Researcher: The target is an NADPH-dependent FMN reductase from Mycoplasmoides: MNDYLIIVGSNSPNSINNKIAMQLQNKINCDLIYLKDYDVPLYSIMIENQGIPKLIKDLENRLKKYKTIILFTPEHNGYLPSFVKNIFDWLSRDFNFKNGQYFNDQSLFIVCVSPGPSGGESVRKISSNLLKYSGAKIIGTYGIGSYSDDKNFNYDIQKIQNYIMN

The starting nanobody, numbered sequentially along its chain, is: QVQLQESGGGLVQAGGSLRLSCAASGSEFEIFPMGWYRQAPGKEREFVAAIRYEGVPNYADSVKGRFTISRDNAKNTVYLQMNSLKPEDTAVYYCAVRVLDGFPQMYWGQGTQVTVSS

A model of the two together, with the target as the first chain:
Amino acid sequence: MNDYLIIVGSNSPNSINNKIAMQLQNKINCDLIYLKDYDVPLYSIMIENQGIPKLIKDLENRLKKYKTIILFTPEHNGYLPSFVKNIFDWLSRDFNFKNGQYFNDQSLFIVCVSPGPSGGESVRKISSNLLKYSGAKIIGTYGIGSYSDDKNFNYDIQKIQNYIMN
Amino acid sequence: QVQLQESGGGLVQAGGSLRLSCAASGSEFEIFPMGWYRQAPGKEREFVAAIRYEGVPNYADSVKGRFTISRDNAKNTVYLQMNSLKPEDTAVYYCAVRVLDGFPQMYWGQGTQVTVSS
């Protein structure tokens, strides 16, 4: 069982969340996946009744191999990107998890990188409150605000590492 | 509102069979997945089997090959055929429907006792 998985919840080119996620990946030498690669239809009960999409089953099987998940997400209108919400809706529908939970007491840490000063305060707060019902143990959040390509984020990477490893 | 009525529980000897039934009433549940969970004394409620409206089943590993779930959509009824019963199958069996709205996303029946004697 591996200790850490980074999941990136951005689908934009040149994502600043991906740039920081890759720096953390390099620092702690862990696996990283892109949620955009799990391209599933918009959730509906009519599609569910024909079976859970294979990509969702693949994601379930990947996630369960790790003790700690680090989610890097932009903030879209105060919350998760719509496609990330859609993936989580699908994950909640497989009966292999207790009462719709799709994190089996795994630790979850939430990071948002933003060009503005907040570091995604709203998305970090709202998603940490709601993802408790997914079965995750929310171990913290971290915001990186005022992102620019010419800044150094080694301090922030170290703080994230200390949060997830202590 | 969703109401679930279980039947078919009872006492059976090891190696025997039982068939559980669960009738659901209420209009909003008709297309949702239905299934069975069980709870032995002092233990957590655990997943047993579920079936989606289109007939796609899912089973816990501990019951695969012994239990078969089916549903009659015209009657809004789900069935659990339990074969090759073991004493460790002894539990209260709860019918459930998995809806979309709210937290939690499950409605439960009152439960039916299954007791497997050695």
């Amino acid at each position: 069982m591996n200790d850490y998985l980074i999941i990136v919840g951005s689908n934009s080119p040149n994502s600043i969340n991906n740039k920081i996620a890759m720096q953390l990946q390099n620092k702690i030498n862990c696996d990283l996946i892109y949620l955009k690669d799990y391209d599933v239809p918009l959730y509906s009960i009519m599609i569910e009744n024909q079976g859970i999409p294979k990509l969702i089953k693949d994601l379930e099987n990947r996630l369960k191999k790790y003790k700690t998940i680090i989610l890097f997400t932009p903030e879209h209108n105060g919350y998760l990107p719509s496609f990330v919400k859609n993936i989580f809706d699908w994950l909640s529908r497989d009966f292999n998890f207790k009462n719709g939970q799709y994190f089996n007491d795994q630790s979850l840490f939430i990071v948002c990188v933003s060009p503005g000063p907040s570091g995604g305060e709203s998305v970090r707060k709202i998603s940490s409150n709601l993802l408790k019902y997914s079965g995750a143990k929310i171990i913290g959040t971290y915001g990186i605000g005022s992102y620019s390509d010419d800044k150094n984020f080694n301090y922030d990477i170290q703080k994230i590492q200390n949060y997830i490893m202590n | 509102q969703v109401q679930l009525q279980e039947s078919g529980g009872g006492l059976v000897q090891a190696g025997g069979s039982l068939r559980l039934s669960c009738a659901a009433s209420g209009s909003e549940f008709e297309i949702f997945p239905m299934g069975w969970y069980r709870q032995a004394p002092g233990k957590e409620r655990e997943f047993v089997a579920a079936i989606r409206y289109e007939g796609v089943p899912n089973y816990a590993d501990s019951v695969k090959g012994r239990f078969t779930i089916s549903r009659d959509n015209a009657k809004n009824t789900v069935y659990l055929q339990m074969n090759s019963l073991k004493p460790e199958d002894t539990a209260v069996y709860y019918c459930a429907v998995r809806v979309l709205d709210g937290f939690p996303q499950m409605y439960w029946g009152q439960g039916t006792q299954v007791t497997v004697s050695s």

Modeller: Every structure and binding effect described here is a computational prediction, not a measurement.

Researcher: How would the binder fare with F32D, V56I and N58L?

Modeller: Likely worse than the starting design, which stays the parent sequence. Originally, F32 in CDR1 rests against target I45, while in CDR2, V56 grazes target N49 and Q50 and N58 hydrogen-bonds to target N96. The mutant cannot be placed reliably, so its contacts are unknown.

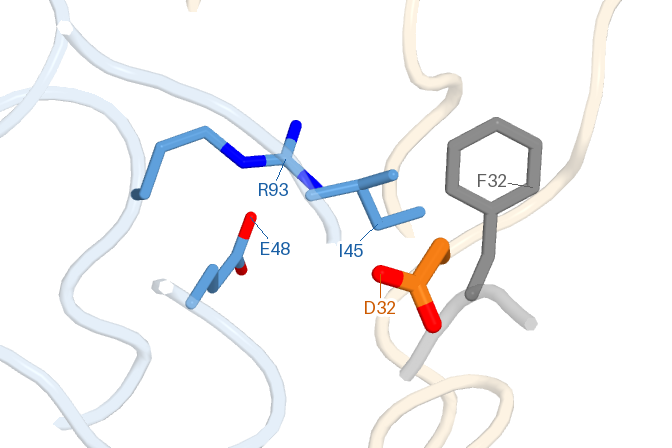
Binder F32D is shown near target I45, E48 and R93, with the old side chain gray, the new one orange and target residues blue. Each close-up shows one of several predicted models, with close polar atoms joined by dashes; the discussion ignores those that don't recur across predictions.

Researcher: Do R98K and Q105K in CDR3 increase binding, decrease it or leave it unchanged?

Modeller: Predicted binding increases, and both are carried forward. Lysine at 98 keeps contact with target S92, R93 and F95, and hydrogen-bonds to the backbone of target G100. Position 105 merely shifts from brushing target S92 and R93 to brushing N99. Lysine may fit better at 98, but neither mutation is isolated.

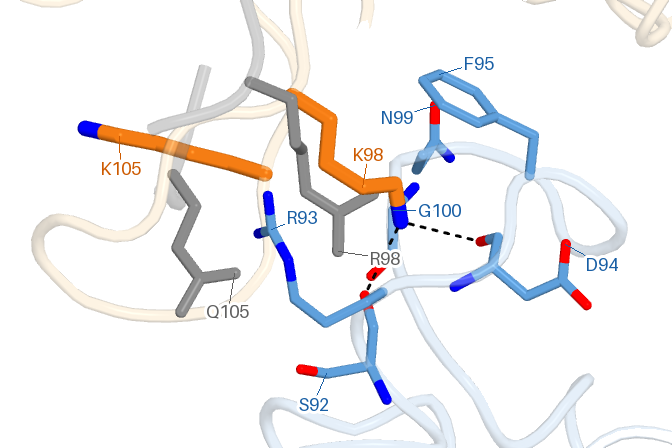
Binder R98K and Q105K are shown with target S92, R93, F95, N99 and G100.

Researcher: Is V99I tolerated without loss of affinity?

Modeller: Yes, with predicted affinity about unchanged, so the parent sequence stays. Either CDR3 residue bonds to target R93 through its own backbone, which may explain why an extra carbon matters little.

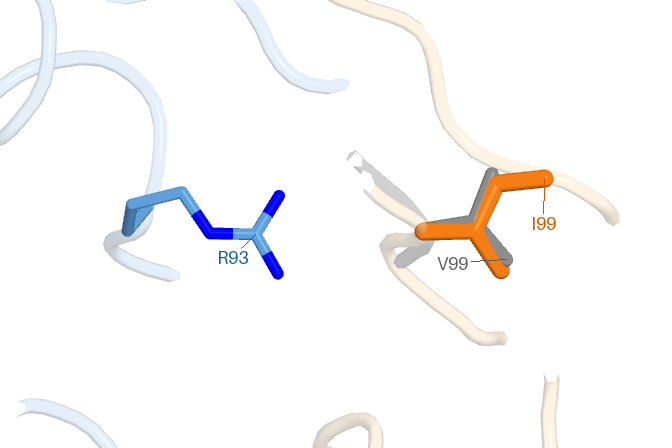
Binder V99I is shown beside target R93.

Researcher: After R52Y in CDR2, does binding go down?

Modeller: No, predicted binding rises sharply, and Y52 is kept. Arginine forms a salt bridge with target E48. Tyrosine instead lies against target E48, G51 and I52 and hydrogen-bonds to the backbone of F95. The backbone bond to target N49 also passes from binder I31 to E54. A ring with a polar tip seems to suit this site better than a charge.

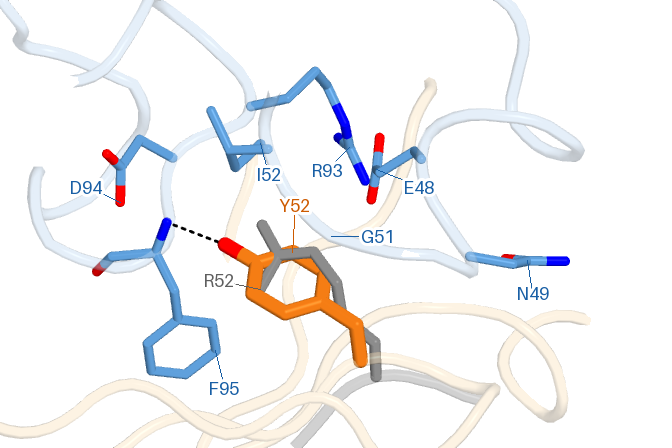
Binder R52Y is shown with target E48, G51, I52 and F95.

Researcher: Which binds more strongly, the parent sequence or a mutant with Y53S and L100D?

Modeller: The parent sequence is predicted to. In CDR2, S53 swaps packing against target N49 for a hydrogen bond. In CDR3, D100 trades leucine's packing against target Y43 and R93 for a salt bridge to R93, and binder K98 loses contacts with target R93 and D94. The new polar bonds may not repay the lost packing.

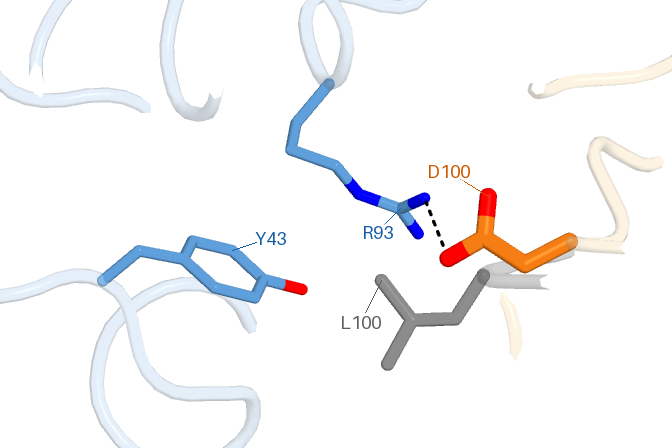
Binder L100D is shown with target Y43 and R93.

Researcher: How would Y53M with L100K fare?

Modeller: Likely far worse than the parent sequence. M53 still meets target N49, while K100 keeps target Y43 but loses R93. A positive charge near that arginine could be unfavorable, though Y53M may contribute.

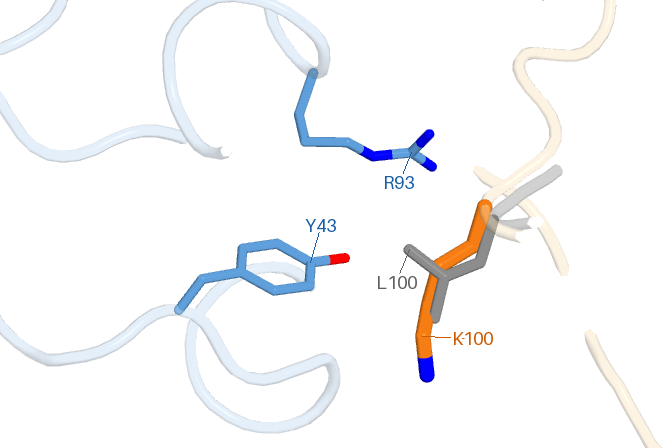
Binder L100K is shown with target Y43 and R93.

Researcher: How would you classify the effect of M34G in CDR1?

Modeller: As a large predicted decrease. Both residues only graze target F95, so the contacts don't explain it. This methionine usually points into a nanobody's core, and glycine might undermine the loop's support.

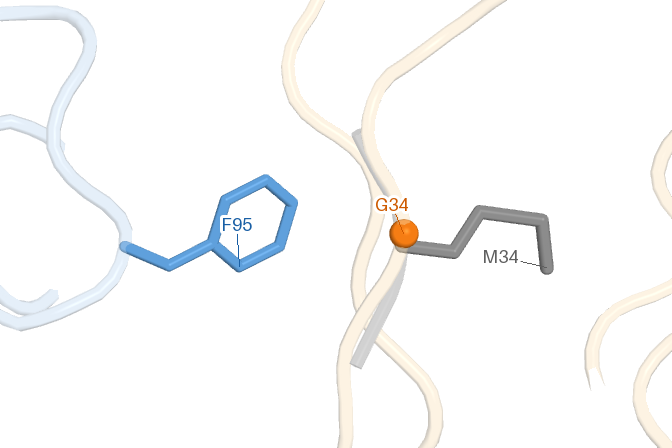
Binder M34G is shown near target F95.

Researcher: Are P33I, Y53Q and N58Y tolerated together?

Modeller: No, predicted affinity falls steeply. In the parent sequence, CDR1's P33 sits against target E48 and F95, Y53 meets target N49, and N58 bonds to target N96. Larger residues at 33 and 58 might crowd the interface, but there is no trustworthy model of the mutant complex to show it.

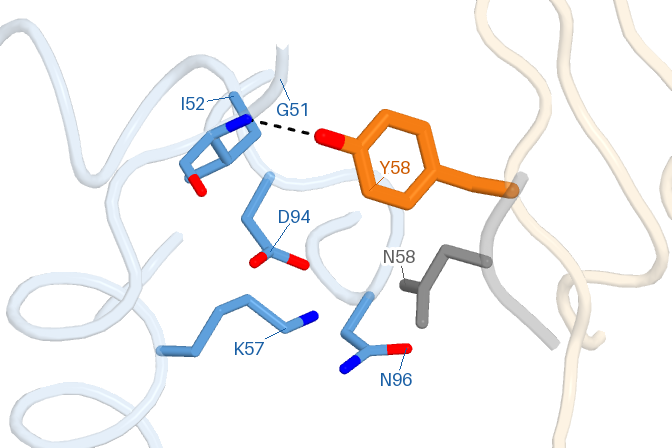
Binder N58Y is shown with target I52, K57, D94 and N96.

Researcher: Does binding drop after A50Y and L100I?

Modeller: Yes, predicted binding drops greatly. Position 50 in CDR2 still touches target F95, and I100 retains target Y43 and R93. Despite some gains elsewhere, binder framework residues Y37 and F47 lose contact with target N96, and Y37 with target K98. Tyrosine may be too bulky beside F95, though isoleucine's branching could also matter.

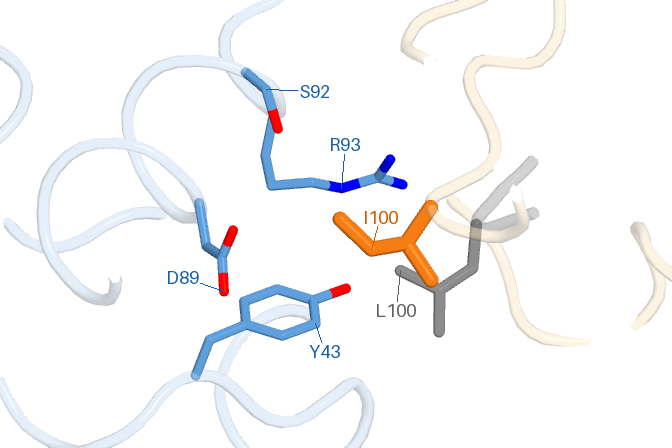
Binder L100I is shown with target Y43, D89, S92 and R93.

Researcher: How does a binder with K98S and P104G rank against the parent sequence?

Modeller: The parent sequence is predicted to bind far more strongly. Serine bonds to target R93 but loses lysine's hydrogen bonds to the backbone of target S92, D94 and F97, probably for lack of reach. G104 in CDR3 only skims target N99 and G100. Binder Y37 and Y52 also lose bonds to the target backbone.

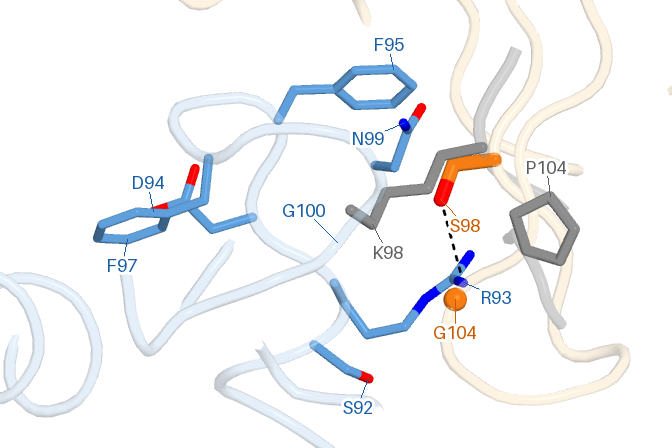
Binder K98S and P104G are shown with target S92, R93, D94, F97, N99 and G100.

Researcher: Were the binder to carry P33D and K98T, how would it fare?

Modeller: Likely far worse, and its placement is uncertain. Aspartate would put a negative charge where proline meets target E48 and F95, and threonine seems too short for lysine's bonds to the target backbone. Both explanations are inferences.

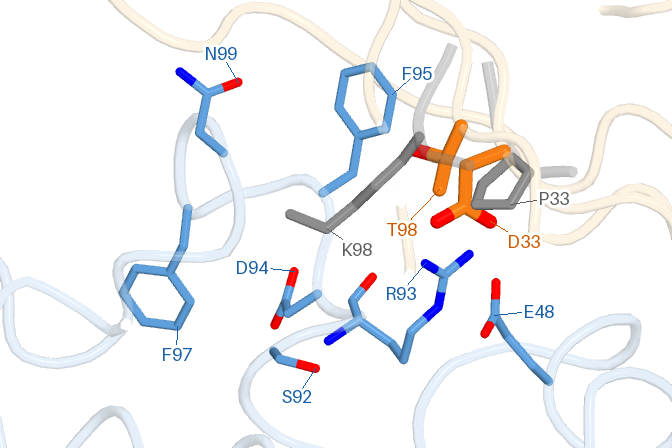
Binder K98T and P33D are laid onto the earlier design's pose, near target E48, S92, R93, D94, F95 and F97.

Researcher: Do G35S and Y52F raise binding, lower it or leave it level?

Modeller: They lower predicted binding greatly. S35 in CDR1 presses against target F95, which glycine hardly reaches. F52 keeps the ring packing but lacks the hydroxyl that bonds to F95's backbone, and binder Y37 loses contacts with target F95, N96 and K98. Crowding, the missing hydroxyl or both could be responsible.

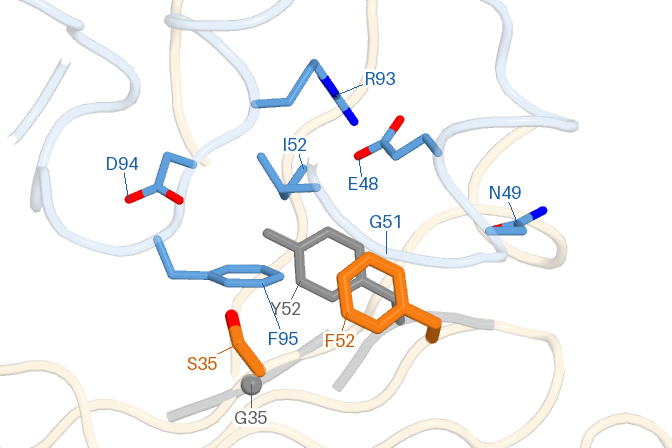
Binder Y52F and G35S are shown with target E48, N49, G51, I52 and F95.

Researcher: Are E54S and P104G tolerated?

Modeller: Yes, predicted affinity even improves, and both join the parent sequence. S54 in CDR2 keeps the backbone pairing with target N49 and adds a side-chain hydrogen bond to that backbone. G104 now pairs with the backbone of target G100, perhaps helped by the flexibility and amide hydrogen that proline lacks. These gains may outweigh binder K98's lost bond to target D94. P104G also accompanies K98S in a much poorer mutant, so it is no guarantee.

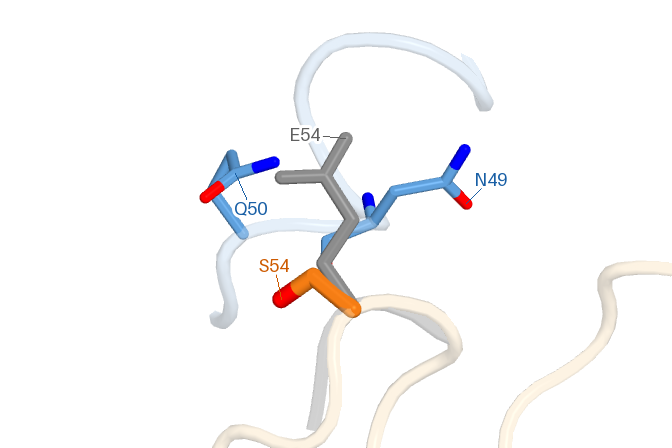
Binder E54S is shown with target N49 and Q50.

Researcher: With Y53V and K98R in the binder, does binding go down?

Modeller: Yes, it is predicted to. V53 still touches target N49. R98 keeps the bonds to the backbone of target S92 and F97 but brings its charge near target R93. Binder P33 loses target F95, and L100 replaces I31 against target I45. The larger arginine may disturb the fit.

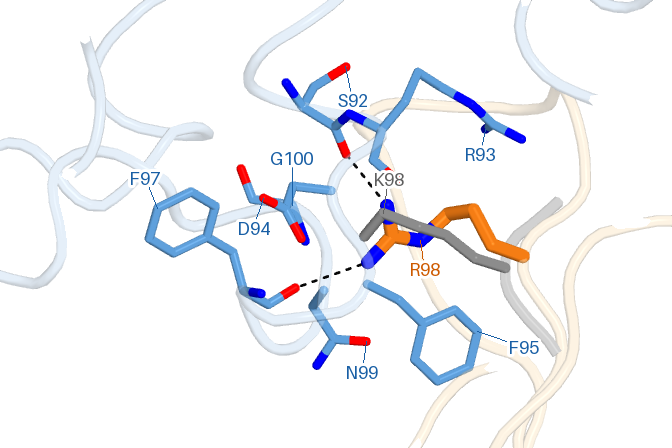
Binder K98R is shown with target S92, R93, D94, F95 and F97.

Researcher: Which ranks higher, the parent sequence or a mutant with P33A, Y53V and N58D?

Modeller: The mutant is predicted to bind more strongly, and all three are kept. A33 holds target F95 but gives up E48, and V53 stays against target N49. D58 exchanges the hydrogen bond to target N96 for a salt bridge with target K57, a plausible gain despite nearby target D94, though no mutation is isolated. Binder K98 now approaches target R93's charge too, so repulsion alone is a doubtful explanation for the K98R result.

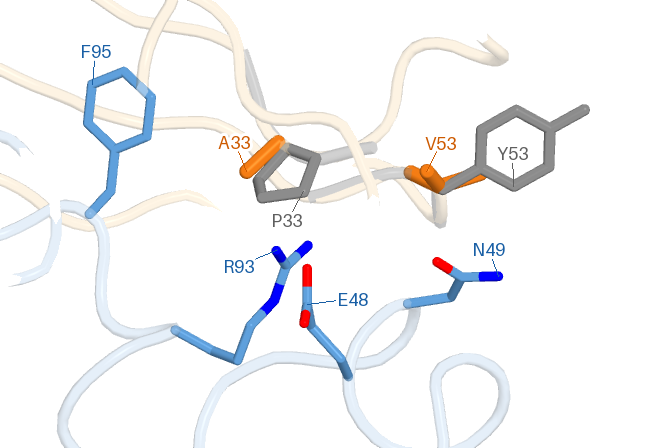
Binder P33A and Y53V are shown with target E48, N49, R93 and F95.

Researcher: Which design is best overall?

Modeller: The one carrying P33A, R52Y, Y53V, E54S, N58D, R98K, P104G and Q105K. It has a confidently modelled interface and is predicted to bind far better than the start: QVQLQESGGGLVQAGGSLRLSCAASGSEFEIFAMGWYRQAPGKEREFVAAIYVSGVPDYADSVKGRFTISRDNAKNTVYLQMNSLKPEDTAVYYCAVKVLDGFGKMYWGQGTQVTVSS

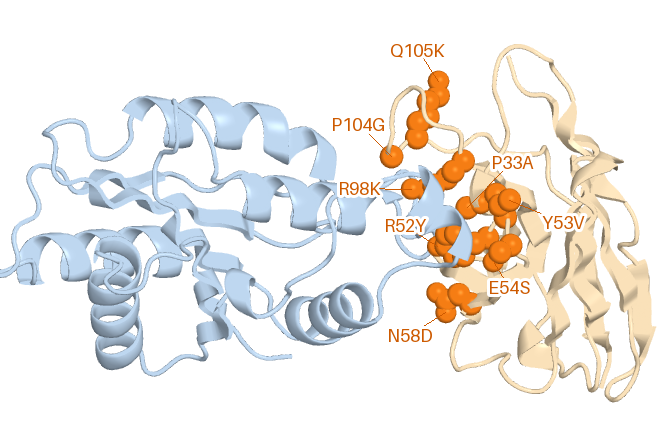
The final complex is shown with the target pale blue, the binder pale orange and side chains that differ from the start as orange spheres.

Researcher: What does this target want from a binder?

Modeller: The predictions favor a close fit around target F95, supplied by binder A33, Y37, F47, A50, A96, K98 and M106. Tyrosine at binder 52 has the clearest support, combining ring packing with a bond to the target backbone. Lysine appears preferred at binder 98, reaching the backbone around target S92 and R93.

Less certainly, since they come from combined mutations, the predictions favor hydrophobic F32 and L100 against target I45, serine at 54 beside target N49 and Q50, aspartate at 58 facing target K57, and glycine at 104 along target G100. In the binder, they argue against glycine at 34 and, more tentatively, against enlarging 35 or 50, removing the hydroxyl at 52, shortening 98, or placing a charge at 32, 33 or 100.